# Side-chain swaps in a nanobody against a YokE-like PH domain

The target was a YokE-like PH domain-containing protein from Sphingobacteriaceae.

Target sequence: MEEANLKARIKRNMLDILSGKSFRDETSEIIKHLNKSDANAFVGIQREDGIYTIIGAEKIYYMTPLMTKGDMPIGEFLSVLTKNAMTLGKTSTYEFVKISENNTVWVMNAETMNALWNTMLLLDCVSKSC

Starting nanobody, numbered sequentially along the chain: EVQLVESGGGLVQPGGSLRLSCAASGFMFSRSFMSWVRQAPGKGLEWVATIAPDGGLTDYVDSVKGRFTISRDNAKKSLYLQMNSLRAEDTAVYYCAKDNPFLNRYDYRGQGTLVTVSS

Computed backbone of the complex, before any changes:
């Protein structure tokens, strides 16, 4: 039986449950705001102080603790996460992921990072016909 | 559903070699980190090695570096562990695991294959 609903498949990655009150979806103000600029954003996390990591169809969008906004293609971010995972090991508590010398992206914790990872893998596979 | 089936274990003398295999199905194997973990008699689960999805990055517990090689064949959905220069302390049940890249948790692993290193 074939699954036809991409949004349902994304929900099965449990980002909403794992990120709790930090979860953001298309009804959230941050995602509505990003989508005014054609970000095509779906889902992500935002901390109480406003920093965020939001997944769109082709890119992630972030606000760092230094209040720097940025974006990055999903495939590039997946590579960054792969390098971080192999470097830091499996017992790290992961709150932030270093993306460059001076920039880190908030991922909340290891459980939530894994949910973000799986969501990005699904979106990346759709665009590349895995 | 995730399925992992290990094979290739057996009895071997110290200094010998074995090659373990793992057949995987039910998930996006080529996009998953994969690991070998082991459990010696009366001990907890010990991480042995991890390989990134494309096979380009690997890591090992210090006690097996230089002796064990993890590899994968994404077309065959198979994971391998080449074990050389085996020692008595390598005796364990070895499990293939679909890896959670950020958590030391192996919720998806097979039934395991027994490796016994003994004179």
């Amino acid at each position: 039986m074939e699954e036809a609903n991409l949004k349902a498949r994304i929900k099965r990655n449990m980002l909403d449950i794992l990120s709790g009150k930090s979860f953001r979806d298309e009804t959230s103000e941050i995602i509505k705001h990003l989508n005014k600029s054609d970000a095509n954003a779906f889902v992500g996390i935002q901390r109480e102080d406003g920093i965020y990591t939001i997944i769109g169809a082709e890119k992630i969008y972030y606000m760092t603790p230094l209040m720097t906004k940025g974006d990055m293609p999903i495939g590039e971010f997946l590579s960054v996460l792969t390098k971080n995972a192999m470097t830091l090991g499996k017992t790290s508590t992961y709150e932030f992921v270093k993306i460059s010398e001076n920039n880190t992206v908030w991922v909340m914790n290891a459980e939530t990072m894994n949910a973000l990872w799986n969501t990005m893998l699904l979106l990346d596979c759709v665009s590349k016909s895995c | 559903e995730v399925q992992l089936v290990e094979s290739g274990g057996g009895l071997v003398q110290p200094g010998g070699s074995l090659r373990l295999s793992c057949a995987a199905s039910g998930f996006m194997f080529s996009r998953s980190f994969m690991s070998w973990v082991r459990q010696a008699p009366g001990k907890g689960l010990e991480w042995v090695a991890t390989i990134a999805p494309d096979g380009g990055l690997t890591d090992y517990v210090d006690s097996v570096k230089g002796r064990f090689t993890i590899s994968r064949d994404n077309a065959k959905k198979s994971l391998y562990l080449q074990m050389n220069s085996l020692r008595a302390e390598d005796t364990a049940v070895y499990y293939c695991a679909k890896d959670n890249p950020f958590l030391n948790r192996y919720d998806y692993r097979g039934q395991g294959t027994l490796v016994t290193v003994s004179s």

All structures and outcomes here came from computational predictions assessed at the interface, not from measurements.

## Step 1: Positions 56 and 105

Swapping the binder's G to D at position 56 and R to S at position 105 left computed binding about level, so the starting design remained the current lead. Position 56, in CDR2, had no consistent contact either way. In CDR3, R105 had formed a salt bridge with target E111, whereas serine only grazed target K90, suggesting that the bridge was dispensable here.

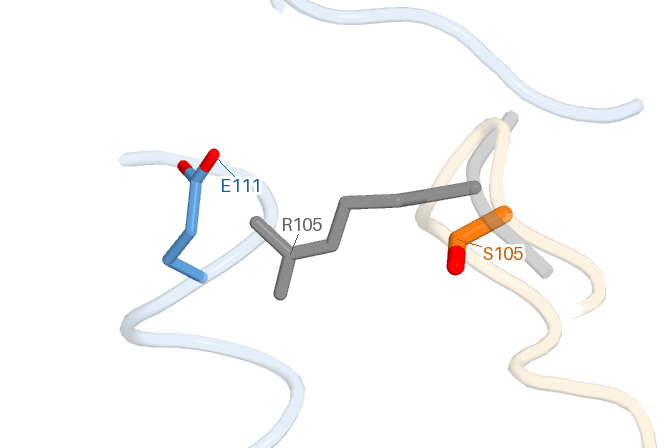
R to S at position 105 near target E111, with the old side chain gray, the new one orange and target residues blue. The close-ups each come from a single predicted structure, whose polar contacts are dashed; the text goes by what most predictions agree on, which may be fewer bonds.

## Step 2: Positions 55 and 57

With G to S at position 55 and L to E at position 57, the design ranked higher and became the current lead. Position 55 made no lasting contact before or after. Glutamate lay against target M86 as leucine had, presumably through its methylene groups, and binder A52 now reached M86 too. CDR2 may have settled better around that methionine, though neither swap was tested alone.

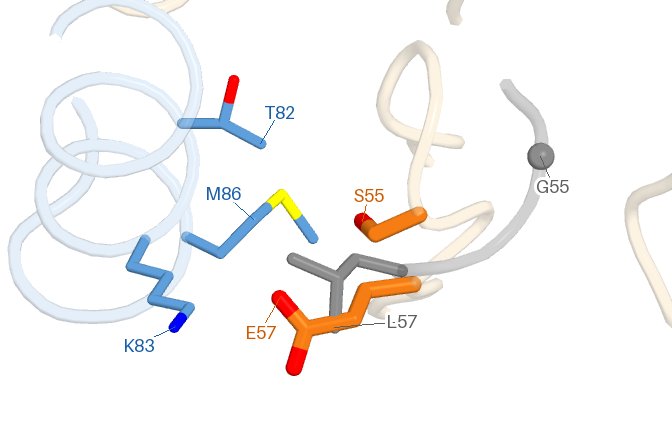
L to E at position 57 and G to S at position 55, with target T82, K83 and M86.

## Step 3: Positions 33 and 103

F to P at position 33 and L to Q at position 103 ranked far lower and were discarded. In CDR1, F33 had covered target T82, A85, M86 and W117. Binder L103 had touched target A110, E111 and N114, with a backbone hydrogen bond to K90. The variant could not be placed reliably, plausibly because two large nonpolar side chains were gone and proline constrained the backbone.

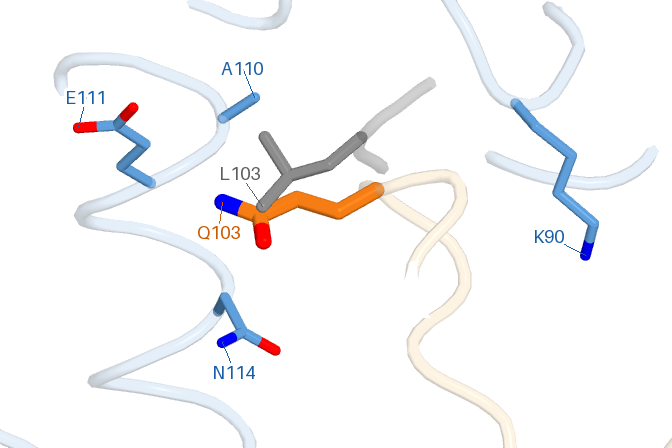
L to Q at position 103, with target K90, A110, E111 and N114.

## Step 4: Positions 50 and 102

Computed binding went down sharply with T to D at position 50 and F to N at position 102, and neither was kept. Binder T50 had only brushed target M86, but F102 had nestled among target A85, Y94, M113, N114 and W117. No dependable complex emerged. A small amide probably suited that largely hydrophobic patch poorly, and the added charge may also have hurt.

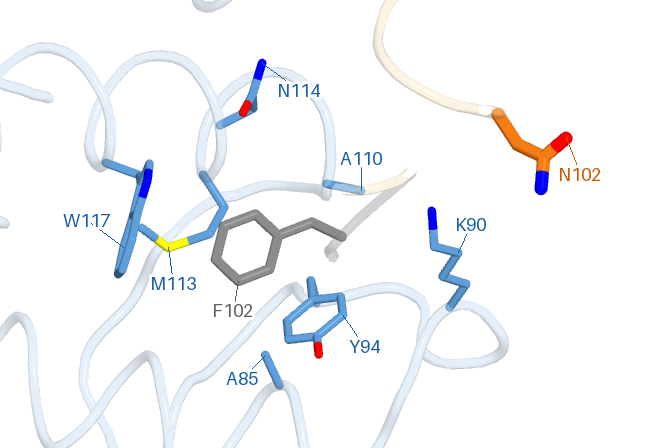
F to N at position 102, overlaid on the earlier pose, with target residues including A85, Y94, M113 and W117.

## Step 5: Positions 28 and 31

M to V at position 28 and R to F at position 31 were expected to hurt badly, so the current lead stood. Binder M28 had rested against target L121 and C125, while R31 had touched L121 and paired with target D124. The new binding mode was uncertain, but valine has less reach than methionine, and phenylalanine cannot form a salt bridge.

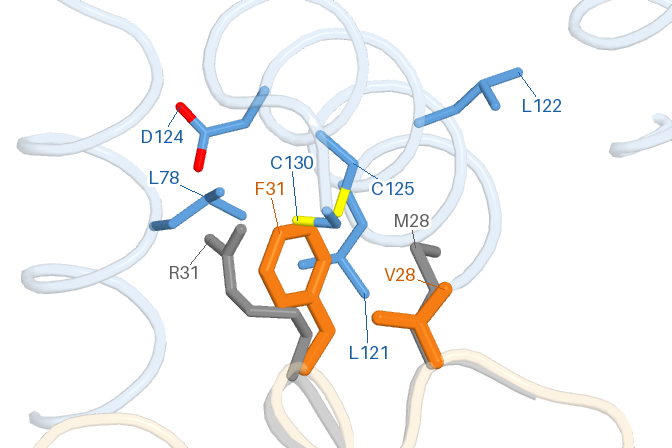
R to F at position 31 and M to V at position 28, overlaid on the earlier pose near target L121, D124 and C125.

## Step 6: Positions 57 and 102

Combining E to M at position 57 with F to V at position 102 ranked far lower, and both were dropped. Binder E57 had contacted target M86, and the variant gave no trustworthy contacts for comparison. Valine kept position 102 hydrophobic but may have been too short to span the patch between target Y94 and W117.

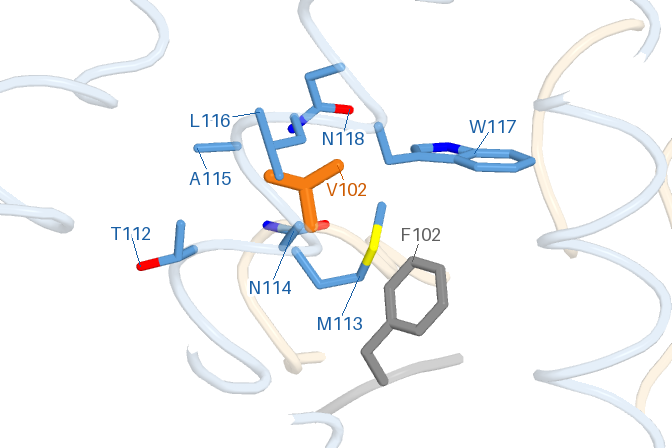
F to V at position 102, overlaid on the earlier pose near target M113, N114 and W117.

## Step 7: Positions 55 and 105

S to G at position 55 and R to N at position 105 sent computed binding far down, leaving the current lead unchanged. Binder S55 had lacked a regular partner, and R105 had paired with target E111. The variant found no convincing placement. The contacts did not explain so large a drop, since losing that bridge had been tolerated in step 1.

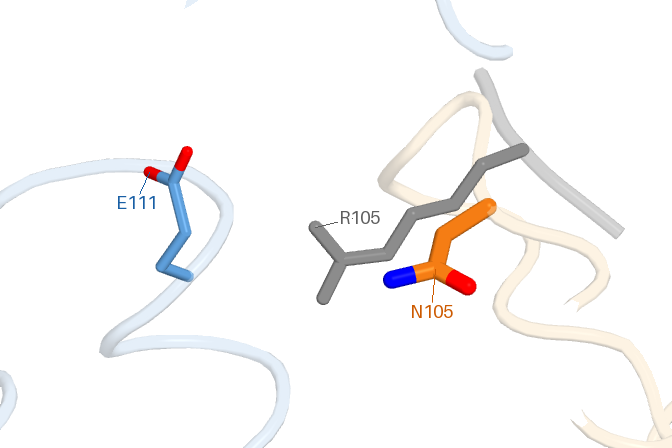
R to N at position 105, with target E111.

## Step 8: Positions 28 and 105

The design with M to T at position 28 and R to D at position 105 ranked much lower and was set aside. Its placement was unresolved. Threonine may have been too short to reach target L121 and C125 as methionine had, and aspartate could not pair with target E111. This step could not separate the two effects.

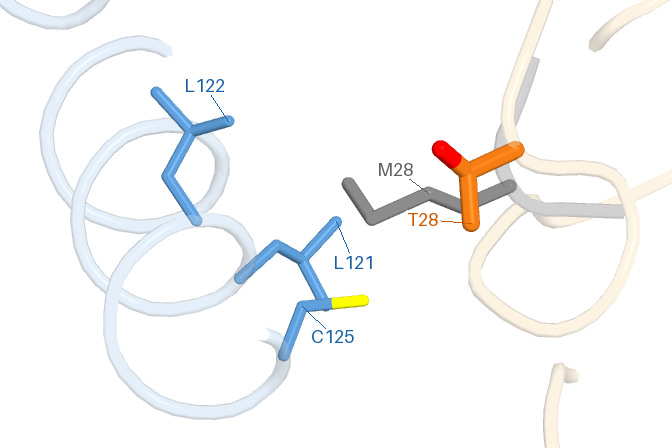
M to T at position 28, with target L121, L122 and C125.

## Step 9: Positions 59 and 100

D to L at position 59 and N to S at position 100 were expected to help, and both entered the current lead. Aspartate had only skimmed target M86, whereas leucine settled against it, a natural pairing of nonpolar side chains. Serine kept the backbone hydrogen bond to target K90 but lost asparagine's packing and hydrogen bond with target N114. Better coverage of M86 may have outweighed that loss.

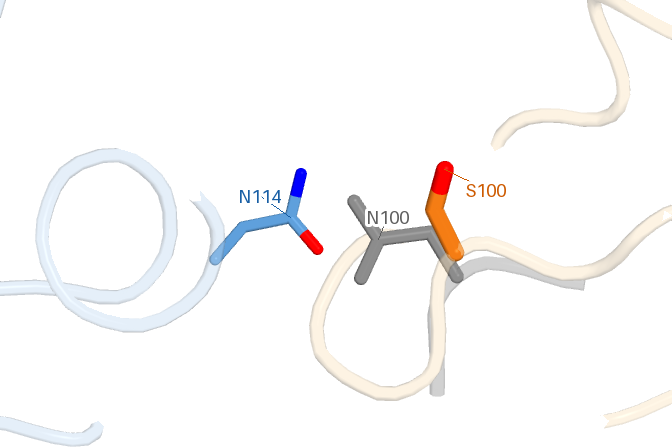
N to S at position 100, with target N114.

## Step 10: Positions 28 and 31

After M to W at position 28 and R to D at position 31, computed binding went down steeply, and the pair was rejected. Tryptophan retained methionine's contacts with target C125 and C130 but lost L121. Aspartate still touched target L121 but lost C130 and the salt bridge to D124. Putting a negative charge near D124 probably added repulsion.

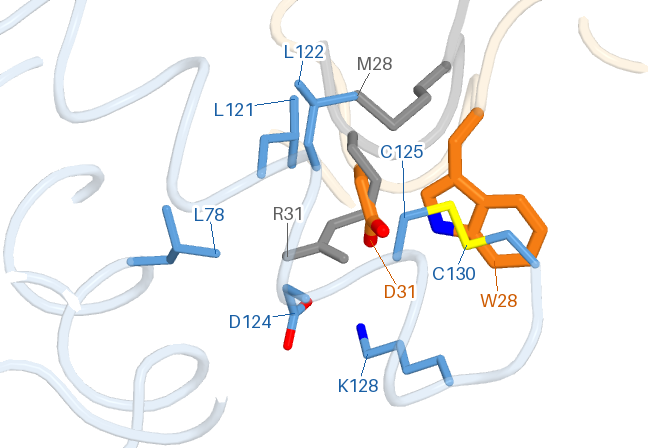
R to D at position 31 and M to W at position 28, near target L121, D124, C125 and C130.

## Step 11: Positions 58 and 99

T to F at position 58 and D to Y at position 99 ranked far lower and went no further. Binder T58 had made only glancing contact with target M86, while D99 had formed a salt bridge with target K90. The variant's geometry was unreliable, but trading that charge pair for a bulky neutral ring was a plausible cost.

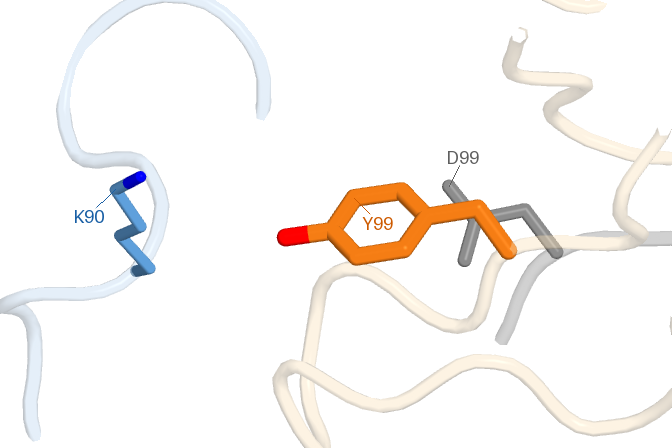
D to Y at position 99, with target K90.

## Step 12: Positions 100 and 105

Computed binding went up with S to L at position 100 and R to D at position 105, making this the current lead. Leucine kept the backbone hydrogen bond to target K90 and added packing against N114. Aspartate gave up the bridge to target E111 without finding another partner.

Contacts shifted along CDR3. Binder P101 reached target M113, and binder F102 and L103 gained backbone hydrogen bonds to target N114. In exchange, F102 lost its packing against N114 and W117, and L103 its bond to K90. The loop may have seated better overall. D105 had also appeared in step 8, so that earlier drop seemed to depend on the accompanying swap or the surrounding sequence.

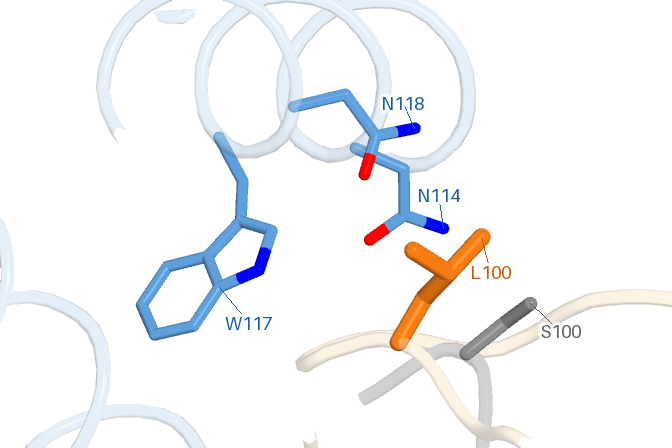
S to L at position 100, with target N114, W117 and N118.

## Step 13: Positions 99 and 102

D to Y at position 99 and F to Y at position 102 were expected to hurt severely and were not adopted. No credible binding mode was found. Tyrosine at 99 again removed the charge facing target K90. At 102, it added a hydroxyl to a ring that had sat among target A85, Y94, A110 and M113, possibly a further cost.

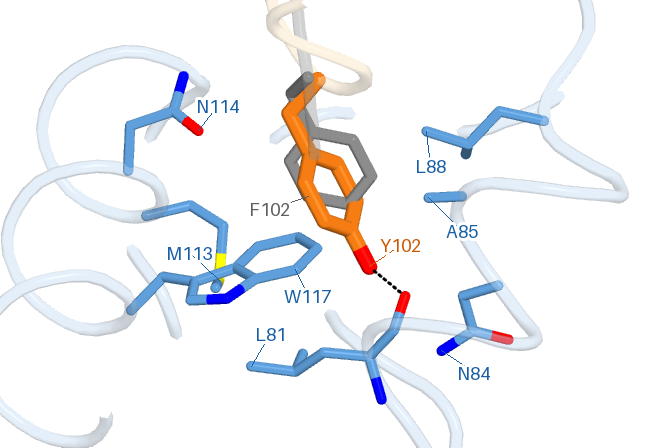
F to Y at position 102, near target A85, M113, N114 and W117.

## Step 14: Positions 33 and 58

With F to L at position 33 and T to W at position 58, the design ranked far lower, and the current lead held. The new contacts could not be established. Leucine may have covered target T82, A85, M86 and W117 less fully than the flat ring, or tryptophan may have crowded a position that had scarcely met M86.

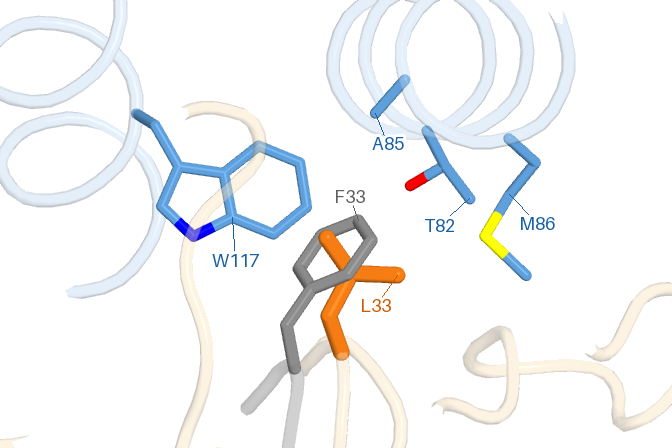
F to L at position 33, with target T82, A85, M86 and W117.

## Step 15: Positions 100 and 102

L to H at position 100 and F to N at position 102 drove computed binding far down, and neither was retained. Histidine preserved leucine's contacts and added a hydrogen bond to target N118. Asparagine made backbone hydrogen bonds to target K90 and N114 and still touched Y94 and A110, but lost A85 and M113. The extra polar bonds apparently could not replace hydrophobic burial.

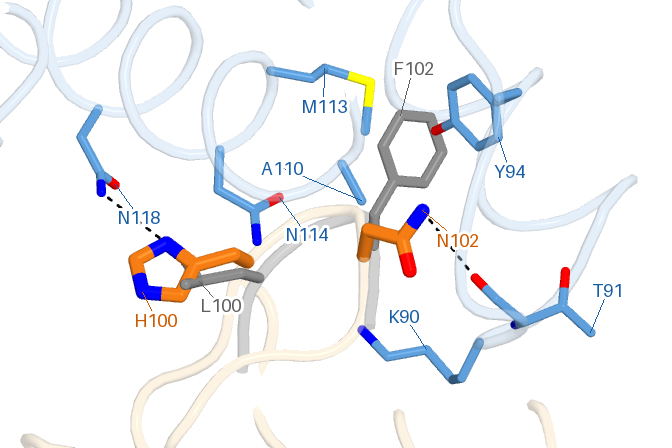
F to N at position 102 and L to H at position 100, near target K90, Y94, M113, N114 and N118.

## Step 16: Positions 28 and 100

M to T at position 28 and L to Q at position 100 ranked lower and were left out. Glutamine maintained leucine's contacts with target K90 and N114, while threonine touched target C130 instead of L121 and C125. That suggested a loss of hydrophobic contact at 28, although greater polarity at 100 could have contributed.

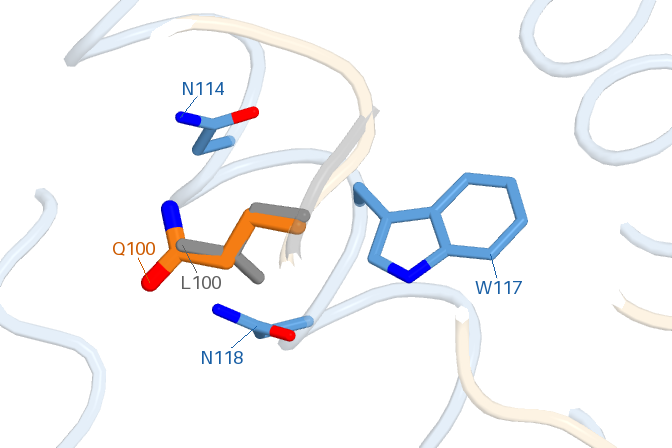
L to Q at position 100, with target N114, W117 and N118.

## Step 17: Positions 31 and 33

R to Y at position 31 and F to N at position 33 were expected to hurt greatly, so the current lead stayed. The variant had no well-defined placement. Tyrosine could not reproduce arginine's salt bridge with target D124, and asparagine offered little nonpolar surface for target M86 and W117. Either loss could have mattered.

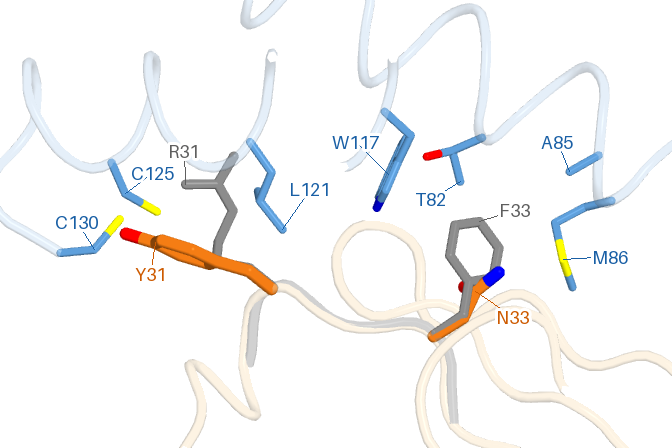
R to Y at position 31 and F to N at position 33, overlaid on the earlier pose near target M86, W117, L121 and C125.

## The final design and what the predictions favored

The best design came from step 12: EVQLVESGGGLVQPGGSLRLSCAASGFMFSRSFMSWVRQAPGKGLEWVATIAPDSGETLYVDSVKGRFTISRDNAKKSLYLQMNSLRAEDTAVYYCAKDLPFLNDYDYRGQGTLVTVSS

It carried S55, E57, L59, L100 and D105 and ranked far higher than the start, with moderate confidence in its predicted interface.

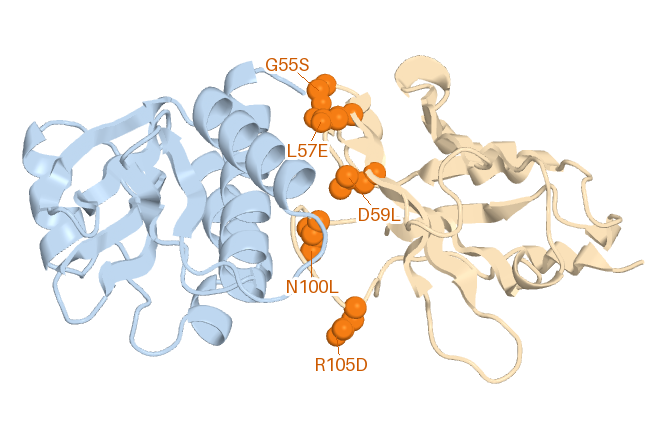
The whole final complex, with the target pale blue, the binder pale orange and side chains that differ from the start as orange spheres.

Because swaps came in pairs, preferences at single positions remained inferences. The predictions favored phenylalanine at binder position 33, against target T82, A85, M86 and W117, and at 102, against target A85, Y94, A110 and M113. They also favored two charge pairs, binder R31 with target D124 and binder D99 with target K90, whereas the bridge from position 105 to target E111 was dispensable in some designs.

Around these, the preferred side chains were largely nonpolar: methionine at 28 for target L121 and C125, leucine at 59 joining binder A52 and E57 around target M86, and leucine at 100 beside target N114. CDR3 also made backbone hydrogen bonds with target K90 and N114. The predictions argued against replacing either phenylalanine, removing the charges at 31 or 99, shortening M28, putting large aromatics at 58, or trading hydrophobic coverage for extra hydrogen bonds.